Interviewer: What surface of the target does the binder cover?

Designer: The target is a protein from Nitrospirota containing an RNA polymerase sigma-70 region 4 domain. The binder, a nanobody, lies across several helices and a loop near the target's N-terminus, a surface mixing greasy and charged side chains. All structures and binding effects here are model estimates, untested by experiment.

Interviewer: The target sequence is: MAEKWYDDLPDDAFLTETDKAYEKAVSTIRDGLNKGLDFDSACAAIEAKNEEMRRHIIDDMLKVLIAEEHFTKNVTLAELAEKLKVSADRLESAKAEMLEDVKNSSIKAFYKSLKPGNA

The starting nanobody is: QVQLVESGGGLVQAGGSLRLSCAASGRNSIILFTGWFRQAPGKEREFVAVVSQYLDITDYAHSVKGRFTISRDNAKNTVYLQMNSLKPEDTAVYYCAVLVRLLGGRYRLYWGQGTQVTVSS

Co-folded model of the target and the binder:
């Protein structure tokens, strides 16, 4: 039926309660950072149902900041670590996870699964 | 949320060139791939070209290999499609699309509104 990769992607625009909770928490973190708080202080005000959810939100926010500052604006991870008052090792680990996610989500592999013949 | 603005379309003679731009804006998202798709009147939307974020992995539809080049400017959050040796069969509305990983591990595809490319002979 739908053999095109872009027709089968999960782009159905359903925002779950989890998605809404992430959006709210990220807004809280950004507000704190805009006020000059360090990263851990900005994260202290977020609402999460449990520690696992809190950890996921915080880790994902680090990845967003790496994308925005390091990859887009060429801020080094050392500079970003100093700005946020987080360890350089923590940022290096988050960056490695981002790159692994891109590798695992490779659109080339996805195309092979959608192409006619053998997918 | 991510918003995409395509530009650079227009009317060109066969054999000519155009460069399309796709500027992305938005926060709180991790872009994985940016691609171009096209749709001619009465035909289905088809893949044209794609580039990954961060790792510069690219791929092309067979019909455009060697004529089209996709590239990325990270500082401007912009992806380009350089289209050379254009043919009348390249006439279509060209759409930019980005695959985004949302916080929490879900994936979402965002589409631009399209830019018209017309190749006359």
């Amino acid at each position: 039926m739908a053999e095109k990769w872009y027709d089968d992607l999960p782009d159905d625009a359903f925002l779950t309660e989890t998605d809404k909770a992430y959006e709210k928490a990220v807004s809280t973190i950004r507000d704190g950072l805009n006020k000059g708080l360090d990263f851990d202080s900005a994260c202290a005000a977020i609402e999460a149902k449990n520690e696992e959810m809190r950890r996921h939100i915080i880790d994902d926010m680090l990845k967003v900041l790496i994308a925005e500052e390091h990859f887009t604006k060429n801020v080094t991870l050392a500079e970003l670590a100093e700005k946020l008052k987080v360890s350089a090792d923590r940022l290096e680990s988050a960056k490695a996870e981002m790159l692994e996610d891109v590798k695992n989500s490779s659109i080339k592999a996805f195309y092979k699964s959608l192409k006619p013949g053998n997918a | 949320q991510v918003q995409l603005v395509e530009s650079g379309g227009g009317l060109v003679q066969a054999g000519g060139s155009l460069r399309l731009s796709c500027a992305a804006s938005g926060r709180n998202s991790i872009i994985l791939f940016t691609g171009w798709f096209r749709q001619a009147p009465g035909k289905e939307r088809e893949f044209v070209a794609v580039v990954s974020q961060y790792l510069d992995i690219t791929d092309y539809a067979h019909s455009v290999k060697g004529r089209f080049t996709i590239s990325r400017d990270n500082a401007k959050n912009t992806v380009y499609l350089q289209m050379n040796s254009l043919k009348p069969e390249d006439t279509a509305v060209y759409y930019c699309a980005v695959l985004v990983r949302l916080l929490g591990g879900r994936y979402r595809l965002y589409w631009g509104q399209g830019t018209q490319v017309t190749v006359s002979s």

Numbering runs sequentially along each chain, without an antibody scheme. Each trial changes the nanobody and is compared with the best design so far. What comes of asparagine 28 to leucine in CDR1, with arginine 108 to methionine in CDR3?

Designer: Predicted affinity is essentially unchanged, so the starting design stays. Leu28 gives up asparagine's contact with target Val26 and hydrogen bond to target Arg30, while Met108 only grazes target Pro10. Binder Ile30 gains contact with target Lys63, possibly offsetting the loss.

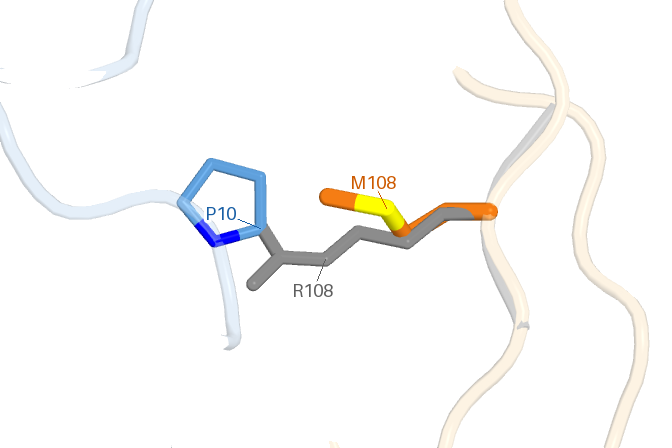
Arginine 108 to methionine near target Pro10, with the old binder overlaid on the new pose, the old side chain gray, the new orange and target residues blue. Here and below, any dashes link polar atoms that lie close in one sampled model; the text follows the consensus of the predictions, so the two can differ.

Interviewer: What about asparagine 28 to threonine, with leucine 55 to glutamate in CDR2?

Designer: The pair is strongly disfavored by the calculation and dropped. No reliable pose emerges, so any explanation is tentative. Binder Leu55 originally rests against target Leu99, Val102 and Lys103, a largely greasy patch that may accommodate a carboxylate poorly.

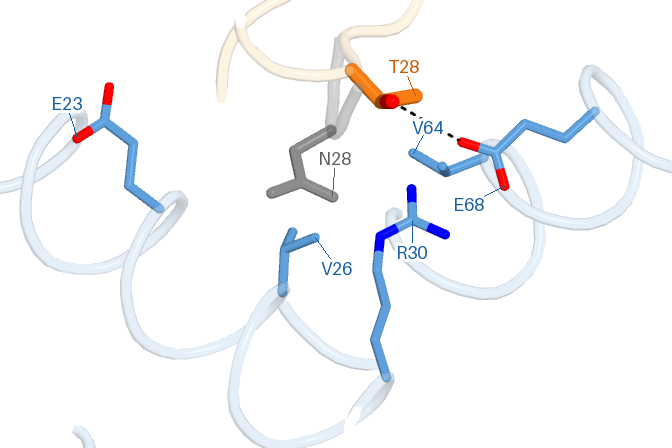
Asparagine 28 to threonine, with target Val26 and Arg30.

Interviewer: And glycine 104 to lysine, in CDR3?

Designer: Predicted binding stays about level, and the starting design remains. The glycine has no consistent partner in this pose. Lysine reaches target Met53, and binder Ile30 again meets target Lys63, without evident benefit.

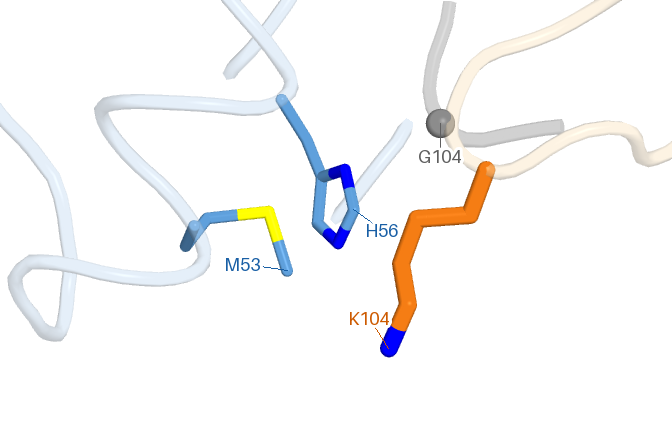
Glycine 104 to lysine, overlaid on the new pose, with target Met53 and His56.

Interviewer: How does arginine 27 to tryptophan in CDR1 fare with arginine 108 to glutamine?

Designer: The calculation shows no real preference, so neither is kept. Binder Arg27 lies against target Arg30, positive beside positive. Tryptophan removes that likely repulsion but also most of the contact. Gln108 settles against target Pro10.

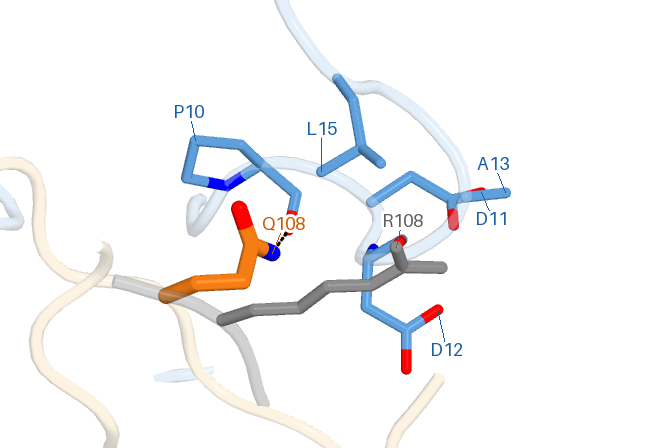
Arginine 108 to glutamine, with target Pro10, Asp12 and Leu15.

Interviewer: Take phenylalanine 33 to asparagine in CDR1, with leucine 109 to arginine in CDR3.

Designer: Predicted affinity increases, making this the best design so far. Both positions actually lose packing, Phe33 against target Ser105, Ser106 and Ile107, and Leu109 against target Trp5, Tyr6 and Leu9. But the pose shifts, bringing binder Leu32 onto target Asp101 and Val102, and binder Ile30 onto target Lys63. The new seating may explain the gain, though neither change can be credited alone.

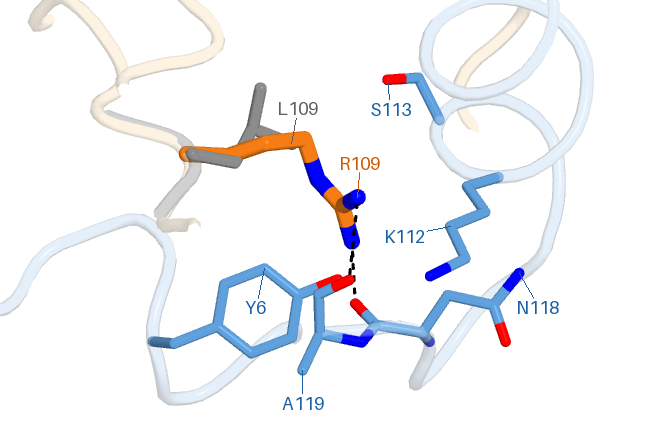
Leucine 109 to arginine, overlaid on the new pose, with target Tyr6 and Ser113.

Interviewer: What does tyrosine 54 to tryptophan do in CDR2?

Designer: The nanobody is predicted to bind more tightly, and this becomes the best design so far. Tryptophan keeps tyrosine's contacts with target Phe71, Met98, Leu99 and Val102 and adds Ala67. Its larger ring probably fills this hydrophobic patch more completely. Elsewhere, binder Arg108 gains target Pro10 and binder Arg109 gains target Trp5.

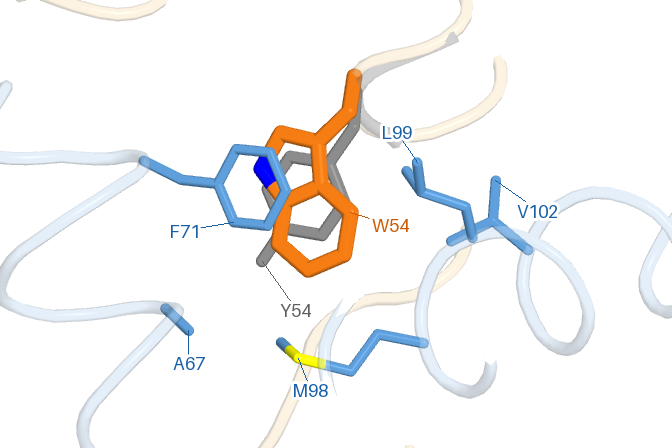
Tyrosine 54 to tryptophan, with target Ala67, Phe71, Met98, Leu99 and Val102.

Interviewer: How about serine 52 to aspartate in CDR2, with glycine 104 to serine?

Designer: The modelled interface deteriorates sharply, and both are discarded. In the best design so far, Gly104 makes a backbone hydrogen bond to target Asp60. Serine loses it, and binder Arg108 loses its salt bridge to target Asp19. Asp52 also puts a charge near greasy target Val102, so either change could be responsible.

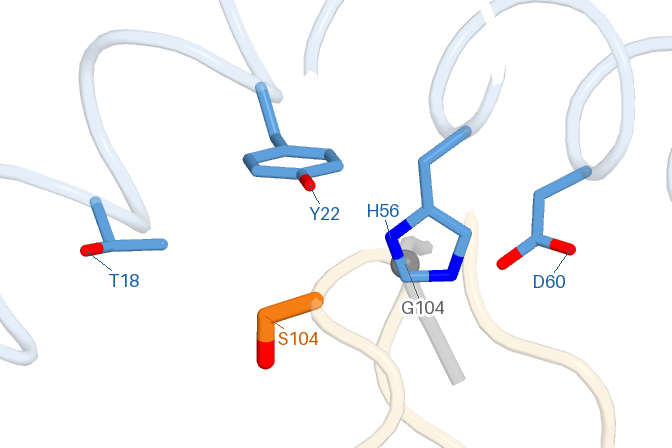
Glycine 104 to serine, with target Thr18, Tyr22 and Asp60.

Interviewer: And arginine 27 to glutamine alone?

Designer: Predicted affinity hardly moves, so Arg27 stays. Glutamine makes no lasting contact with the target. As with tryptophan, relief from the like charge of target Arg30 may be balanced by lost packing.

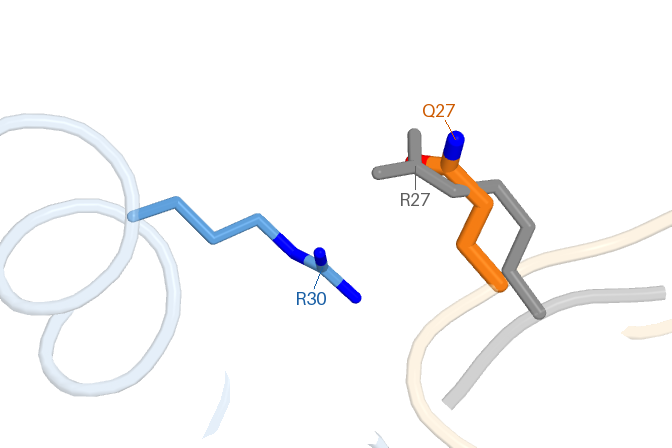
Arginine 27 to glutamine, with target Arg30.

Interviewer: What happens with asparagine 28 to isoleucine, plus leucine 99 to isoleucine in CDR3?

Designer: That version is predicted to bind worse and is set aside. Ile28 touches target Glu23 and Val26 but cannot make asparagine's hydrogen bond to target Arg30. Binder Ile99 gains packing against target Ser105, Ala109 and Phe110. However, the pose shifts and binder Arg108 loses target Asp19, which may outweigh the added contact.

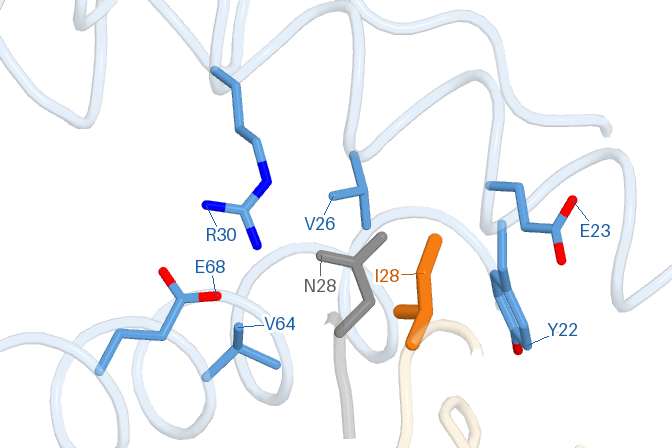
Asparagine 28 to isoleucine, with target Glu23, Val26 and Arg30.

Interviewer: Consider asparagine 28 to serine, with leucine 103 to threonine in CDR3.

Designer: Predicted affinity decreases, so neither carries forward. Ser28 only brushes its neighbours, losing the bond to target Arg30. Thr103 retains leucine's contacts with target Tyr22 and Asp60 but not Val26. Both changes thus retreat from target Val26, perhaps leaving that greasy spot poorly covered.

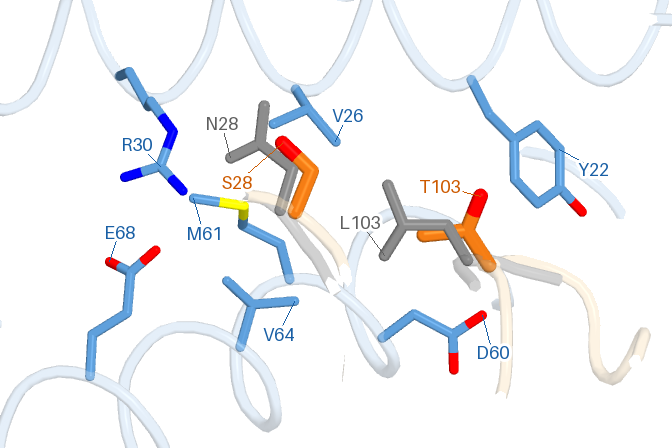
Leucine 103 to threonine and asparagine 28 to serine, with target Tyr22, Val26, Arg30 and Asp60.

Interviewer: What of leucine 55 to phenylalanine, with arginine 106 to asparagine in CDR3?

Designer: The design is predicted to bind much more weakly and is dropped. Neutral Asn106 loses arginine's salt bridge to target Asp19. Phe55 leaves target Lys103 for Phe71 and Met98, the patch binder Trp54 covers in the best design so far, and the pose shifts. Crowding and lost charge pairing are both plausible causes.

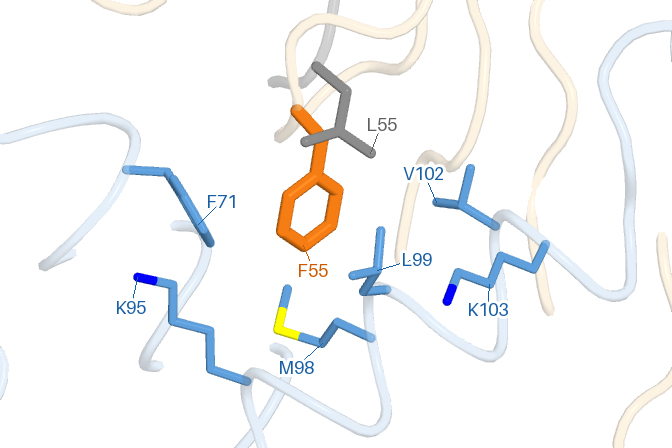
Leucine 55 to phenylalanine, with target Phe71, Met98, Val102 and Lys103.

Interviewer: And asparagine 28 to isoleucine, with asparagine 33 to tyrosine?

Designer: Predicted affinity decreases steeply, so both asparagines stay. Tyr33 looks well placed, hydrogen bonding to target Ser105 and the backbone of Val102, and touching Ile107. Yet Ile28 holds no stable contact, binder Arg27 leaves target Arg30, and binder Ile30 leaves target Lys63. The local gain seems insufficient when that stretch of CDR1 loosens.

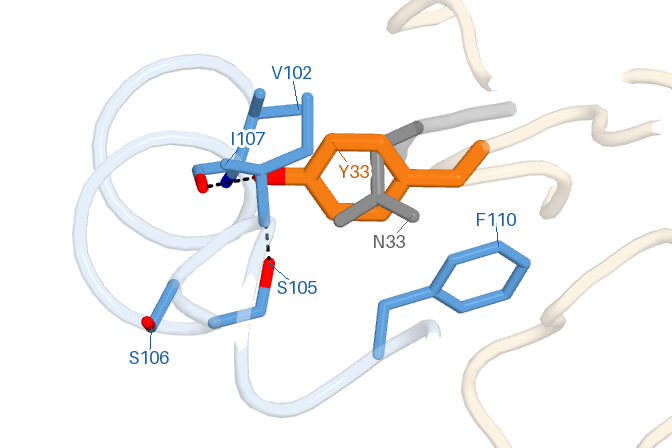
Asparagine 33 to tyrosine, with target Val102, Ser105 and Ile107.

Interviewer: How do glycine 105 to lysine and tyrosine 110 to methionine fare, both in CDR3?

Designer: The modelled interface is about as good as before, and neither is adopted. Lys105 preserves glycine's hydrogen bond to target Asp60, which comes from the backbone and so can survive a new side chain. Met110 keeps only a trace of tyrosine's contact with target Asp12.

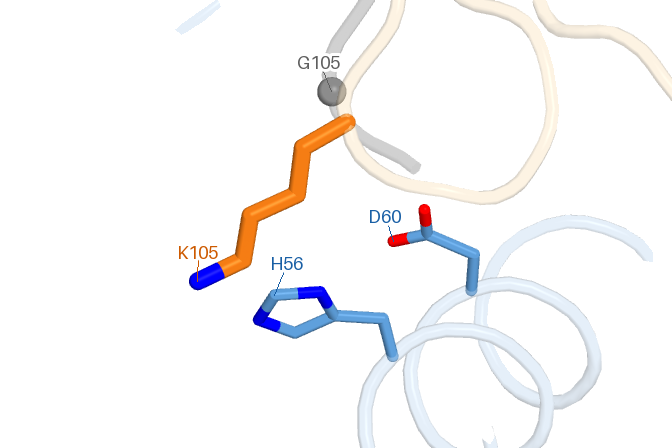
Glycine 105 to lysine, with target His56 and Asp60.

Interviewer: Suppose arginine 27 to glutamine comes with glycine 104 to threonine.

Designer: The calculation disfavors the pair, which is discarded. Gln27 alone makes little difference, pointing to Thr104. It touches target Thr18 and Tyr22 and hydrogen bonds to Asp19, but the backbone bond to target Asp60 and binder Arg108's salt bridge disappear, as with serine. Lysine is tolerated here in the starting pose, which lacks that backbone bond, so glycine probably matters once the loop sits against target Asp60.

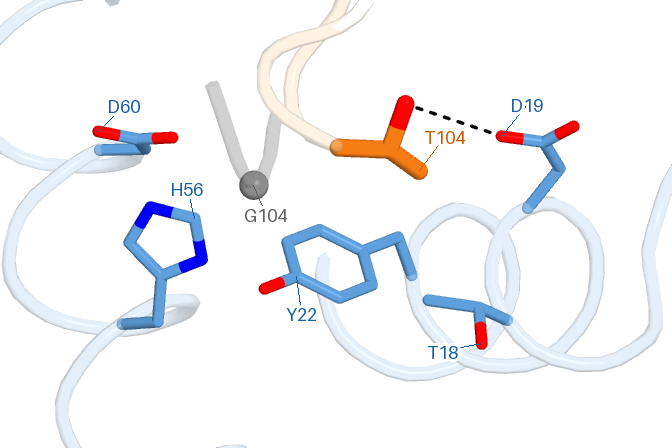
Glycine 104 to threonine, with target Thr18, Asp19, Tyr22 and Asp60.

Interviewer: What about leucine 99 to glycine, with arginine 109 to phenylalanine?

Designer: Weaker binding is predicted, and neither is kept. Binder position 99 makes little contact either way. Phe109 trades arginine's partners, target Trp5 and Leu9, for Ile107, Phe110 and Leu114. Those suit an aromatic ring, but the pose shifts and binder Tyr107 loses its hydrogen bond to target Asp101, possibly the greater cost.

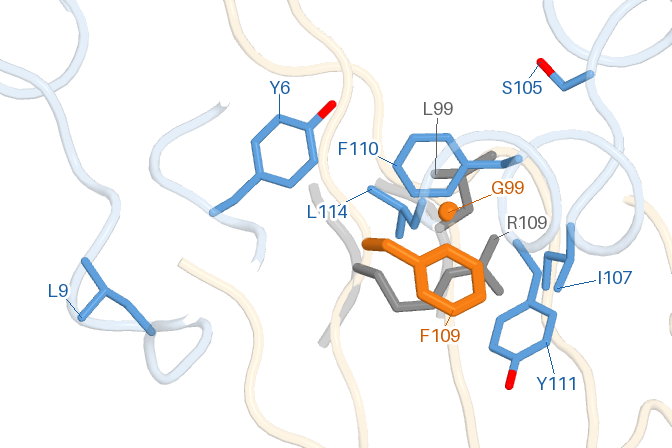
Arginine 109 to phenylalanine and leucine 99 to glycine, with target Leu9, Ile107, Phe110 and Leu114.

Interviewer: And glutamine 53 to isoleucine in CDR2, with arginine 108 to tryptophan?

Designer: This combination is heavily disfavored by the calculation and dropped. Ile53 loses glutamine's faint contact with target Val102. Trp108 lies along target Pro10, Asp11 and Asp12 but cannot form a salt bridge with Asp19. Arg108 lacks that bridge in the starting pose, which may explain why replacements are tolerated there.

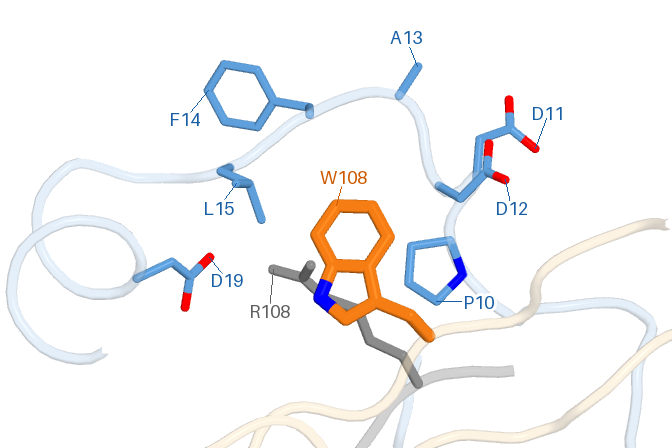
Arginine 108 to tryptophan, with target Pro10, Asp11, Asp12 and Asp19.

Interviewer: What comes of leucine 103 to lysine, with arginine 109 to methionine?

Designer: The nanobody is predicted to bind far worse, so neither stays. Lys103 gains a salt bridge to target Asp19 but leaves Val26, while Met109 moves from target Trp5 and Leu9 to Phe110. The pose shifts, breaking hydrogen bonds from binder Gly104 to target Asp60 and binder Tyr107 to target Asp101. The new charge pair apparently cannot compensate.

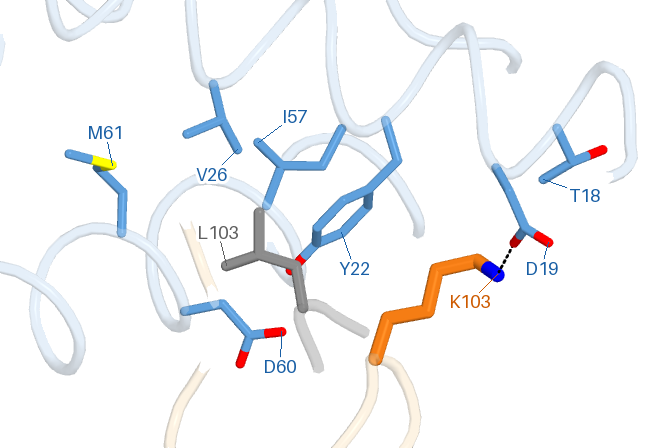
Leucine 103 to lysine, with target Asp19, Tyr22, Val26 and Asp60.

Interviewer: How about serine 52 to aspartate, with leucine 99 to lysine?

Designer: A large decrease in predicted affinity rules out keeping them. Asp52 presses on target Val102, and binder Lys99 skims target Trp5 and Ser105, so neither charge finds a partner. Binder Trp54 also loses target Ala67. Burying unpaired charge is a plausible cost, though neither change is isolated.

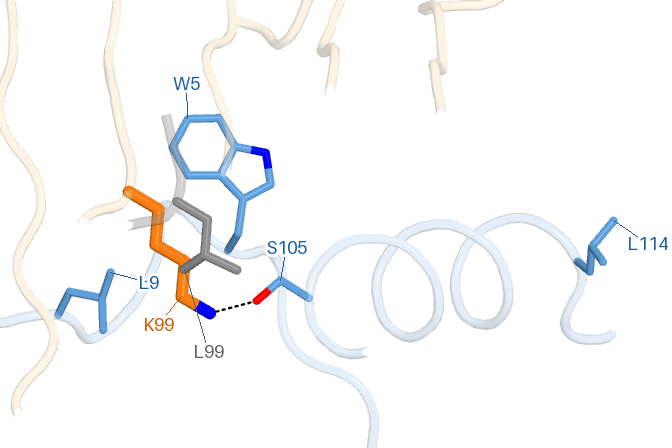
Leucine 99 to lysine, with target Trp5, Leu9 and Ser105.

Interviewer: And serine 29 to phenylalanine in CDR1, with leucine 103 to proline?

Designer: The modelled interface improves, giving a new best design so far. Phe29, like serine, only grazes target Val64. Pro103 gives up target Tyr22 and Asp60 but keeps Val26, unlike threonine and lysine. Elsewhere, binder Gln53 gains target Val102 and binder Leu99 gains target Trp5. Proline may stiffen the loop helpfully, but the contacts don't clearly explain the gain or apportion it.

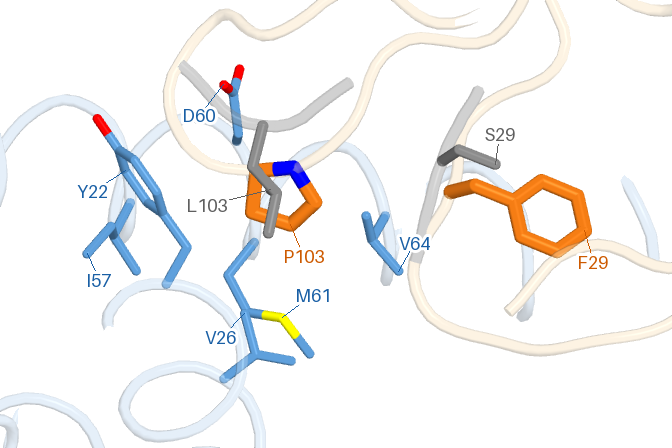
Leucine 103 to proline and serine 29 to phenylalanine, with target Val26, Asp60 and Val64.

Interviewer: Which design is best overall?

Designer: That one, carrying Phe29, Asn33, Trp54, Pro103 and Arg109. It is predicted to bind far better than the start, with a confidently modelled interface.

Its sequence is: QVQLVESGGGLVQAGGSLRLSCAASGRNFIILNTGWFRQAPGKEREFVAVVSQWLDITDYAHSVKGRFTISRDNAKNTVYLQMNSLKPEDTAVYYCAVLVRLPGGRYRRYWGQGTQVTVSS

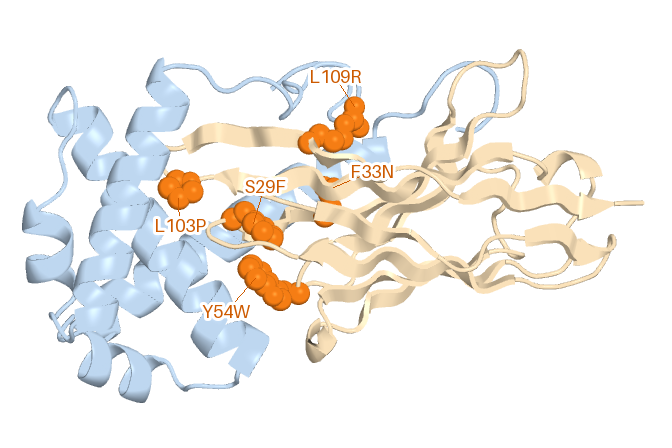
The final complex, with the target pale blue, the binder pale orange and the changed side chains as orange spheres.

Interviewer: What does this target want from a binder?

Designer: The predictions favor hydrophobic cover on one side and polar pairing on the other. The clearest evidence is for a large aromatic at binder position 54, against target Ala67, Phe71, Met98, Leu99 and Val102. Binder Leu32 and Leu55 add aliphatic packing around target Val102, and binder Ile30 covers target Lys63 and Val64.

On the acidic side, they favor binder Arg106 and Arg108 at target Asp19, and binder Arg101 bridging target Asp60 and Asp101, with binder Tyr107 also bonding to Asp101. The backbone at binder positions 104 and 105 should reach target Asp60, with glycine preferred at 104. Target Val26 appears to suit nonpolar cover from binder position 103, with binder Asn28 alongside, bonding to target Arg30. Binder Arg109 holds the N-terminal loop at target Tyr6.

Though mostly drawn from paired changes, the predictions argue against acidic side chains near target Val102, aromatics at binder positions 33 and 55, and any new contact bought at the expense of the CDR3 bonds to target Asp19, Asp60 and Asp101.